# Shaping a minibinder against a KaiB family protein

A leucine on a surface loop, followed by a valine and a threonine, marked the binding site on this target, a circadian clock KaiB family protein from Chromatiaceae. The loop offered both hydrophobic side chains and backbone groups available for hydrogen bonding.

Target sequence: MERIHSESSVVQELVIQLYIAGDSEQNQAVCQRVSEFIEAALRAPYRLDIIDVLDQPDLADLAHVLVTPTLVVRTADSERRLVGDLSDAVRFQFVLSTVGMGEE

Starting minibinder, 94 residues: QSSKYFYVLRYVLEKKNIIKLLVFDRKTKELVAERTFPGKLENISVYQDEDGTLYIKGYDKKEKIYRIYRFKNFEIEDIEDLEEIIREYNRRNQ

Here is the predicted structure of the unmutated complex.
Amino acid sequence: MERIHSESSVVQELVIQLYIAGDSEQNQAVCQRVSEFIEAALRAPYRLDIIDVLDQPDLADLAHVLVTPTLVVRTADSERRLVGDLSDAVRFQFVLSTVGMGEE
Amino acid sequence: QSSKYFYVLRYVLEKKNIIKLLVFDRKTKELVAERTFPGKLENISVYQDEDGTLYIKGYDKKEKIYRIYRFKNFEIEDIEDLEEIIREYNRRNQ
Repeated sequence: MERIHSESSVVQELVIQLYIAGDSEQNQAVCQRVSEFIEAALRAPYRLDIIDVLDQPDLADLAHVLVTPTLVVRTADSERRLVGDLSDAVRFQFVLSTVGMGEE
Repeated sequence: QSSKYFYVLRYVLEKKNIIKLLVFDRKTKELVAERTFPGKLENISVYQDEDGTLYIKGYDKKEKIYRIYRFKNFEIEDIEDLEEIIREYNRRNQ
């Protein structure tokens, strides 16, 4: 007999956090560019959180973020980071495509 | 323990590969220091050691080498100068 009552597959959502400092035109451009890179590179569900470390320093501490801009991409048990220069689409895509793979 | 500062790496507009380091006080949210890295740098990496010192590595395309800078006491130091001192010391002790 075929499958009668299958549970929905659990889709593991990527959590993407962008840490910035302040509300400058440059930071607004960073946010827009990051959104564009994610949409171009990712075909799976994700959540993008934007955290201003000057407003939410406790969140930055928990994430060990001391330099902005910083992008943190994580699954349930894996994490990758890009620090500083978030303008390189190739590095960005590499991070998104390799999160969840081993550190080696 | 938490750092007292947050740091921003920012490209200077109109001058690709010129990078500033901005330092903000965590509690007051005010800019307390601003420094520009010498030269034009690519492929920036940042590391902070246990005592809070930042190390910034970047590729100097003109000289075709990676440079390592240390940011301490609100000043940028080029670690290459320290390596030259070490090289001189080693020459004297041959």

All structures and outcomes described here were computed predictions, untested by experiment.

In the starting model, the binder's first strand paired with that loop, target Leu66, Val67 and Thr68. Binder Phe6 and Phe24 covered a neighboring hydrophobic patch around target Val53 and Leu54, while binder Arg26 and Lys29 formed salt bridges with target Asp61 and Asp55, respectively. Each round made substitutions in the best binder so far, called the parent sequence.

## Round 1

Ser2 to Lys, Phe6 to Ile and Val8 to Ala were made together, and predicted affinity improved greatly. Lys2 formed a salt bridge with target Asp58. The smaller Ile6 kept target Val53, exchanging Pro57 and Ala60 for Leu54, and Ala8 remained in light contact. Binder Arg26 now reached target Pro57 and Asp58, possibly using space the phenyl ring had vacated. No substitution could be credited alone, and all were carried forward.

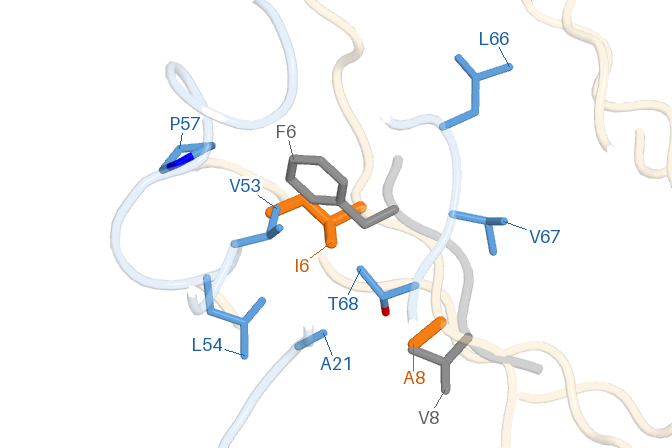
Phe6 to Ile and Val8 to Ala near target Val53, Leu54 and Thr68, with old side chains gray, new ones orange and target residues blue. Throughout, dashed lines are the polar contacts of just the one model drawn; the description keeps to bonds found in a majority of the models.

## Round 2

Leu9 to Ile, Leu13 to Asn and Leu21 to Val made the modelled binding far worse. Ile9 retained the backbone hydrogen bond to target Thr68 but lost its packing against Val67. Asn13 and Val21 fell away from target Gln26 and Val67, respectively. Thinner packing was a plausible cause, and the parent sequence was kept.

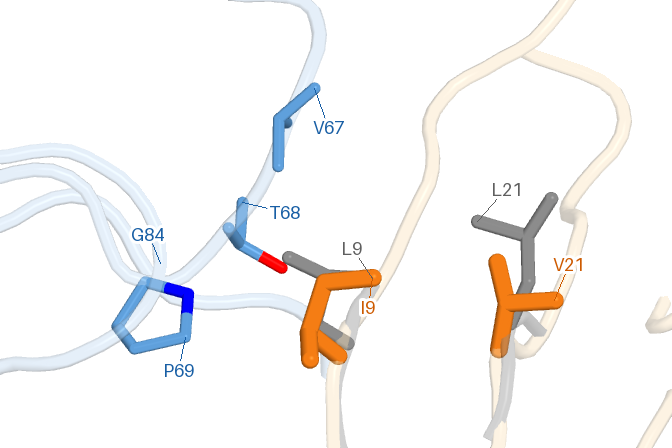
Leu9 to Ile and Leu21 to Val beside target Val67 and Thr68.

## Round 3

With Ile76 to Leu applied, predicted binding was enhanced. Neither side chain, on the binder's seventh strand, made steady contact with the target, so the contacts did not explain the gain. Leu76 entered the parent sequence.

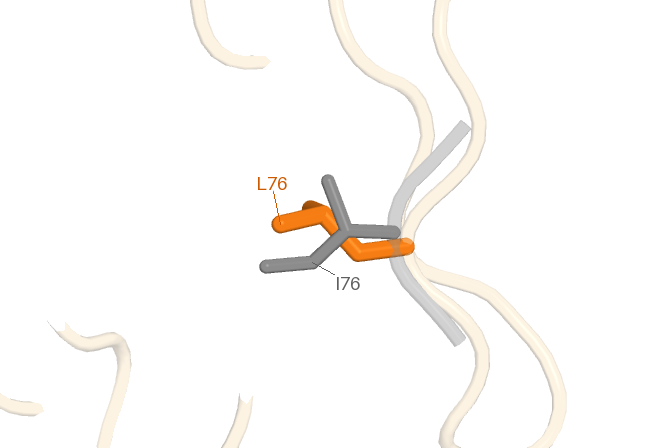
Ile76 to Leu, with no target residue close enough to draw.

## Round 4

The variant carrying Tyr7 to Met, Ala8 to His and Lys29 to Pro was predicted to be much the weaker binder. Met7 lost the contacts with target Val67 and Thr68, and Pro29 those with Leu54 and Asp55. The bulky His8 hydrogen-bonded to the backbone of target Val65 and Leu66, but the binder shifted and its strand paired in a different register. The variant was dropped.

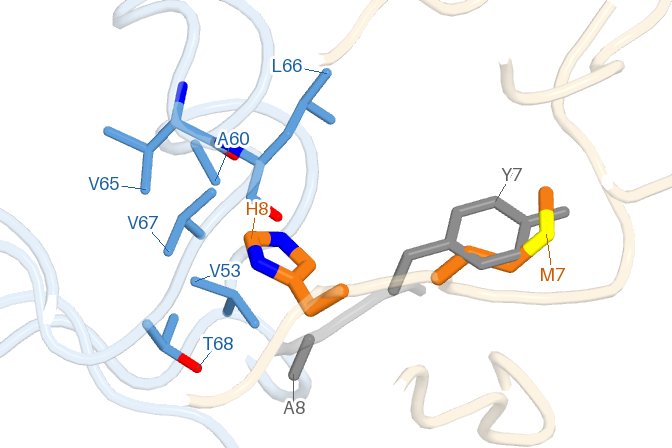
Ala8 to His and Tyr7 to Met near target Val65 through Thr68, with the old binder laid onto the new pose.

## Round 5

When Ala8 to Leu, Leu9 to Val and Phe24 to Val were present, the binder's modelled hold loosened sharply. Leu8 reached target Val53, and Val9 and Val24 still met Val67 and Leu54. The binder shifted again, however, with its Tyr11 replacing Tyr7 as a backbone partner of target Thr68. As in round 4, enlarging position 8 may have displaced the strand. The parent sequence stood.

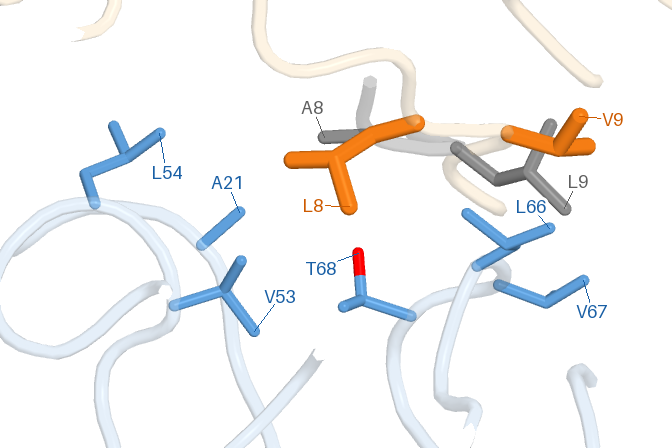
Leu9 to Val and Ala8 to Leu near target Val53 and Val67, with the old binder laid onto the new pose.

## Round 6

After Lys2 to Glu, Arg26 to Asp and Gln48 to Met, predicted affinity worsened greatly, and the variant was discarded. The binder could no longer be placed reliably. Lys2 had paired with target Asp58, and Arg26 with Asp58 and Asp61, so the new carboxylates probably turned attraction into repulsion.

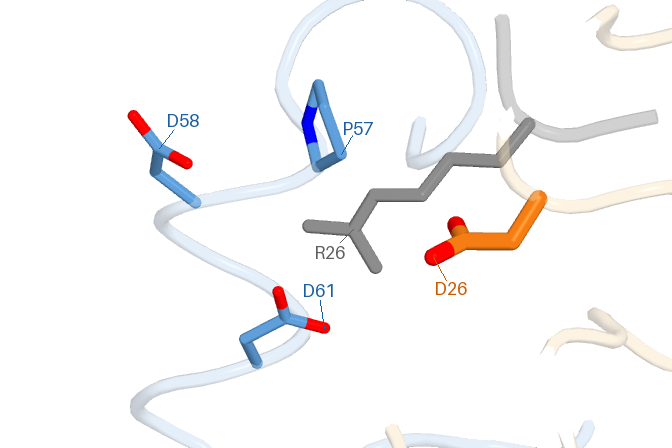
Arg26 to Asp beside target Pro57, Asp58 and Asp61.

## Round 7

Leu9 to Phe, Arg26 to Trp and Lys29 to Tyr made computed binding far worse, leaving no dependable bound arrangement. Neutral aromatic rings could not replace the salt bridges to target Asp55, Asp58 and Asp61, and Phe9 may have crowded target Val67. None was retained.

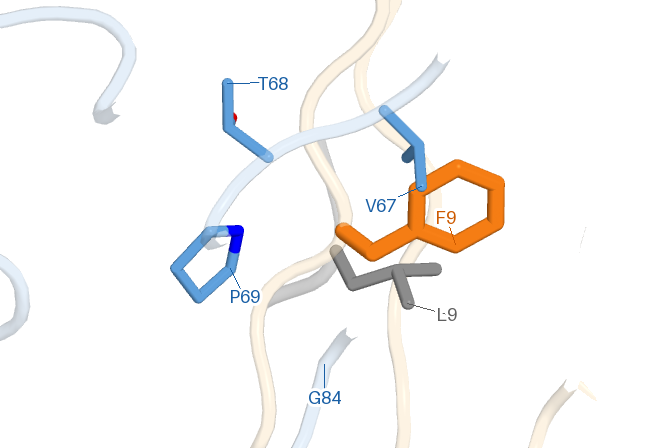
Leu9 to Phe near target Val67 and Thr68, with the variant laid onto the earlier design's pose.

## Round 8

With Val46 to Ala, Gln48 to Lys and Asp78 to Glu applied, binding was predicted to improve. On the fourth strand, Ala46 still rested against target Leu66 and Val67, and Lys48 against Leu66, a contact suited to lysine's long aliphatic stem. Position 78 stayed outside the interface. The unchanged contacts left the gain unexplained, but all three joined the parent sequence.

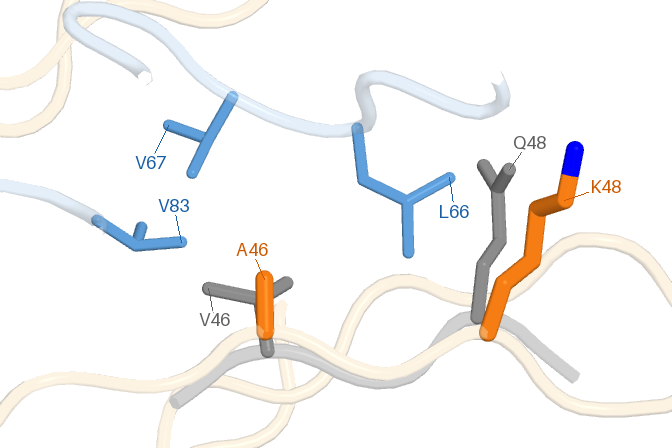
Val46 to Ala and Gln48 to Lys near target Leu66, Val67 and Val83.

## Round 9

The Tyr47 to Met variant was, by prediction, neither appreciably stronger nor weaker. Both side chains only grazed target Leu66, consistent with a peripheral role. Tyr47 was kept.

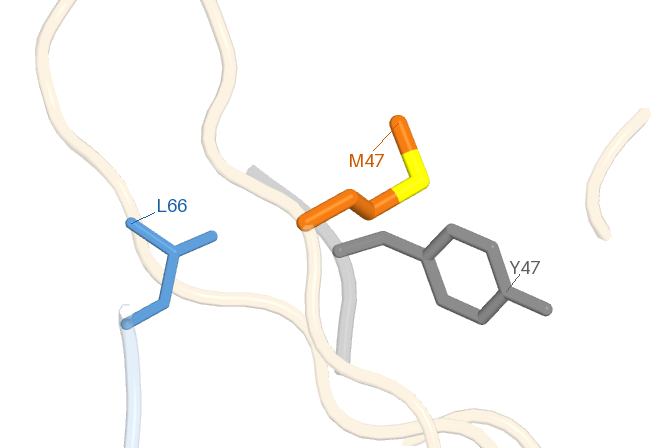
Tyr47 to Met beside target Leu66.

## Round 10

Once Leu9 to Gln, Tyr11 to Leu and Arg26 to Lys were present, the predicted hold loosened greatly. Gln9 lost the packing against target Val67, Leu11 lost Gly84 and Asp85, and Lys26 kept the salt bridge to Asp61 but not to Asp58. The backbone at binder positions 9 and 11 remained hydrogen-bonded, which suggested that side-chain fit mattered as well. The parent sequence stood.

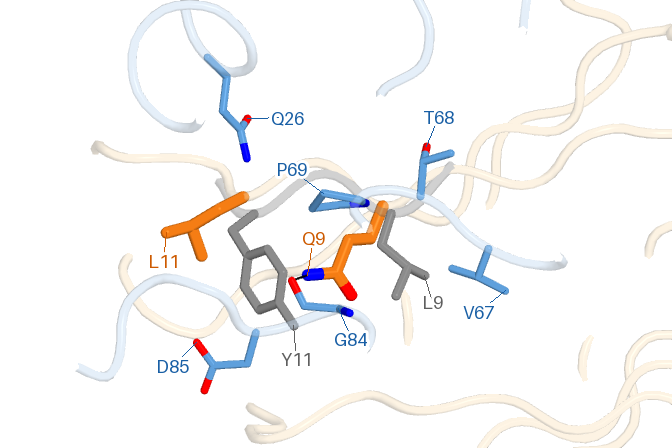
Leu9 to Gln and Tyr11 to Leu near target Val67, Gly84 and Asp85.

## Round 11

Binder Leu54 to Asp was tried alone, and computed affinity fell steeply. Either residue, on the fifth strand, only brushed target Leu66. Elsewhere, despite some new contacts, binder Ile6, Asn43 and Ala46 lost target Leu54, Arg91 and Val67, respectively. A charge in a hydrophobic setting may have disturbed the binder's sheet, and the leucine stayed.

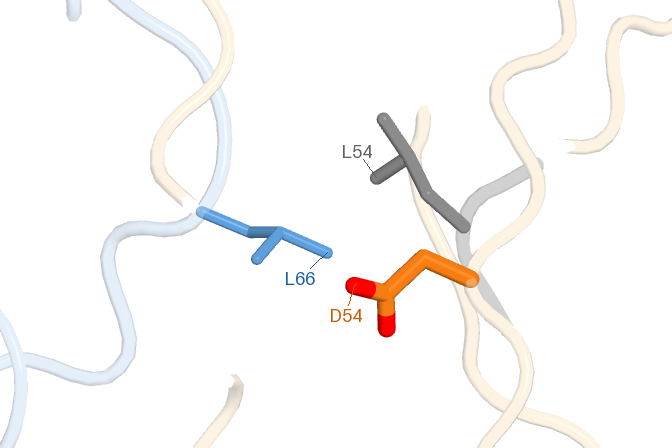
Binder Leu54 to Asp beside target Leu66.

## Round 12

Asn43 to Asp made little difference to predicted binding. The loop asparagine had hydrogen-bonded to target Arg91, whereas the aspartate scarcely reached it, despite its complementary charge. That bond therefore seemed to contribute little. Asn43 remained in the parent sequence.

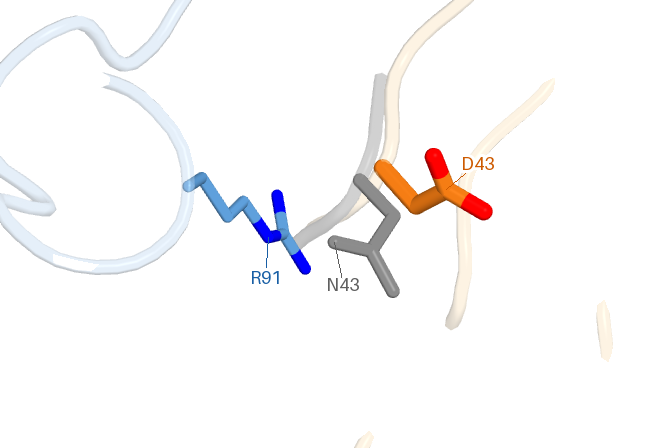
Asn43 to Asp beside target Arg91.

## Round 13

With Lys2 to Glu, Leu9 to Phe and Arg26 to Gln applied, expected binding was greatly reduced, and no trustworthy placement emerged. Gln26 removed the charge that had paired with target Asp58 and Asp61, while Glu2 put a like charge nearby. Phe9 again accompanied a loss, although its share could not be separated. The variant was set aside.

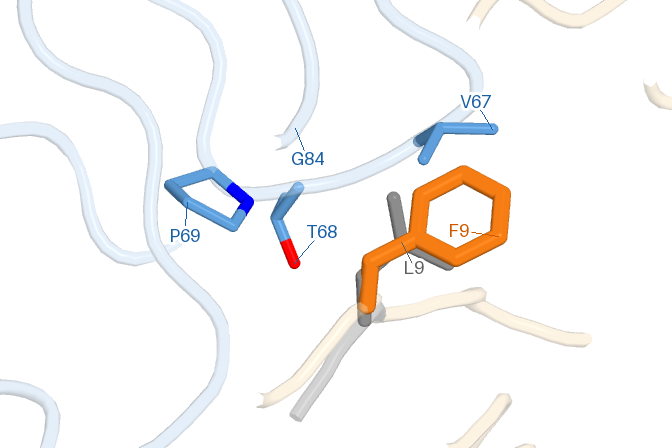
Leu9 to Phe beside target Val67, Thr68, Pro69 and Gly84.

## Round 14

The variant combining Ile6 to Thr, Leu9 to Ile and Tyr11 to Asn was modelled as a far weaker binder and was not kept. Thr6 preserved the contacts with target Val53 and Leu54, though with a more polar surface, and this time Ile9 held Val67. Asn11 lost target Gln26, Gly84 and Asp85, making removal of the tyrosine the most visible suspect.

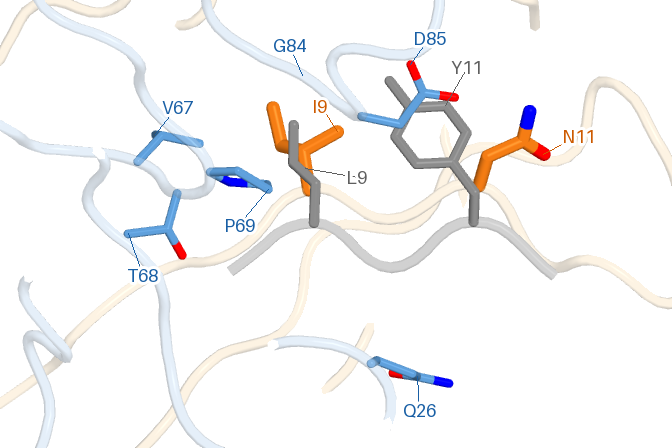
Leu9 to Ile and Tyr11 to Asn near target Gln26, Val67 and Asp85.

## Round 15

When Ala8 to Tyr, Arg10 to Tyr and Arg26 to Glu were present, the computed hold loosened severely, and the binder's position became uncertain. Arg10 had only skimmed target Gln26. Likelier causes were crowding by Tyr8 and repulsion between Glu26 and target Asp58 and Asp61. The parent sequence was unchanged.

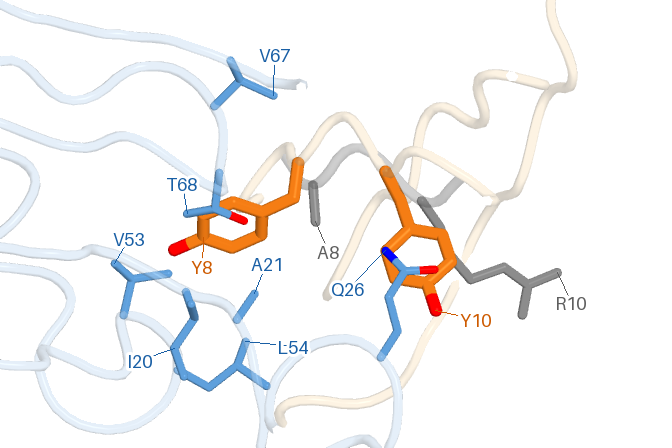
Ala8 to Tyr and Arg10 to Tyr near target Ala21, Gln26 and Thr68, with the variant laid onto the earlier design's pose.

## Round 16

Lys2 to Ser, Leu13 to Asp and Lys48 to Gln were made together, and predicted affinity was roughly maintained. Lys2 by then only grazed target Asp58 and Asp61, position 13 had no steady partner, and Gln48 still lay against target Leu66. Neither lysine appeared essential, although the parent sequence was retained.

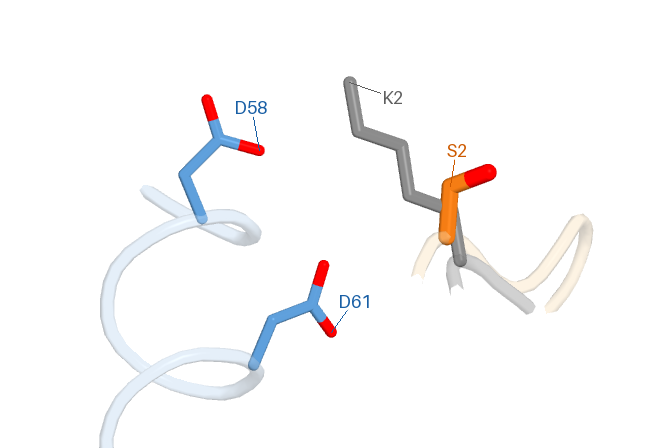
Lys2 to Ser near target Asp58 and Asp61.

## Round 17

Ile6 to Phe, Asn43 to Asp and Lys48 to Leu made modelled binding far worse, and none was adopted. Phe6 added contacts with target Pro57 and Ala60, and Leu48 still met target Leu66, which binder Ala46 lost. Since Asp43 alone had been tolerated, suspicion fell on positions 6 and 48. Broader hydrophobic contact did not ensure a better prediction.

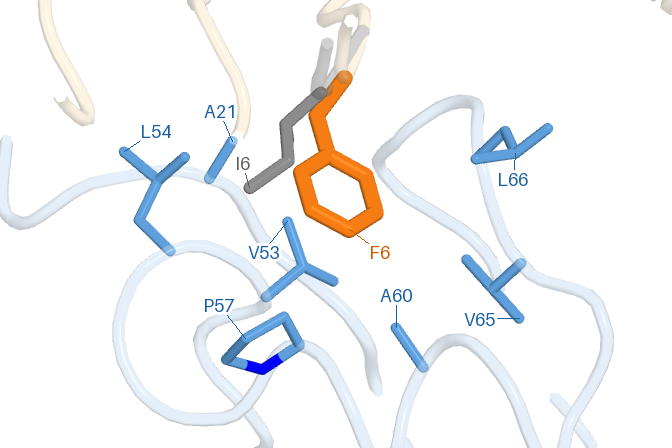
Ile6 to Phe near target Val53, Leu54, Pro57 and Ala60.

## Round 18

With Lys48 to Val applied, predicted binding was greatly reduced, so Lys48 stayed. Valine still touched target Leu66, while binder Tyr11 lost its packing against Gly84, a change that hardly explained so large a loss. Lysine and glutamine had fared well here, unlike valine and the variant containing leucine, suggesting a preference for a long side chain with a polar tip.

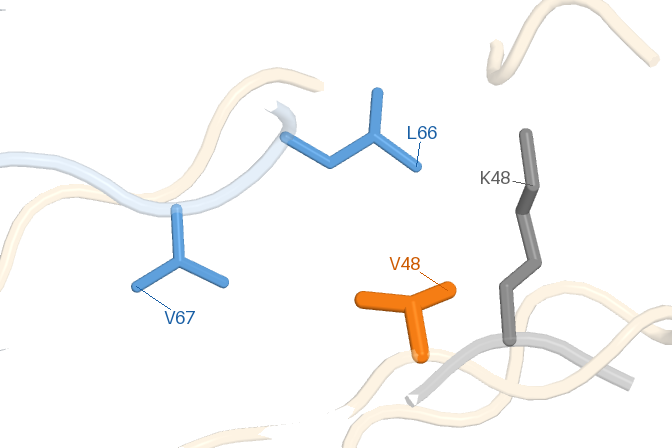
Lys48 to Val beside target Leu66 and Val67.

## What the target favored

The best design was the one from round 8, predicted to bind far better than the start. It carried Ser2 to Lys, Phe6 to Ile, Val8 to Ala, Val46 to Ala, Gln48 to Lys, Ile76 to Leu and Asp78 to Glu.

Final sequence: QKSKYIYALRYVLEKKNIIKLLVFDRKTKELVAERTFPGKLENISAYKDEDGTLYIKGYDKKEKIYRIYRFKNFELEEIEDLEEIIREYNRRNQ

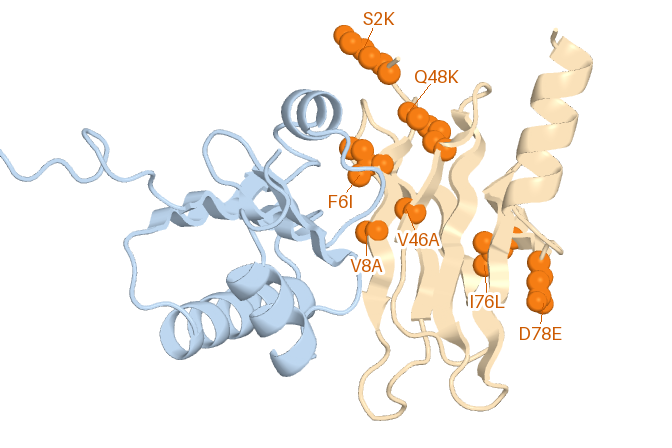
The final complex, with the target pale blue, the binder pale orange and side chains that differ from the start as orange spheres.

The predictions favored a binder strand paired with the backbone of target Thr68 through Tyr7 and Leu9, whose side chains covered target Val67. Along that strand, they favored a medium hydrophobic residue at position 6 against target Val53 and Leu54, a small residue at 8, and tyrosine at 11 reaching target Gly84 and Asp85. Binder Phe24 also covered target Leu54, while Arg26 and Lys29 supplied positive charge opposite target Asp55, Asp58 and Asp61. Around target Leu66, the preferred binder had alanine at 46, lysine or glutamine at 48, and a supporting leucine at 54.

The predictions disfavored valine at binder position 48 and aspartate at 54, each tested alone. Less directly, from combined substitutions, they argued against bulk at 8, replacing Leu9 or Tyr11, and removing or reversing the positive charges at 26 and 29 that faced the target's aspartates.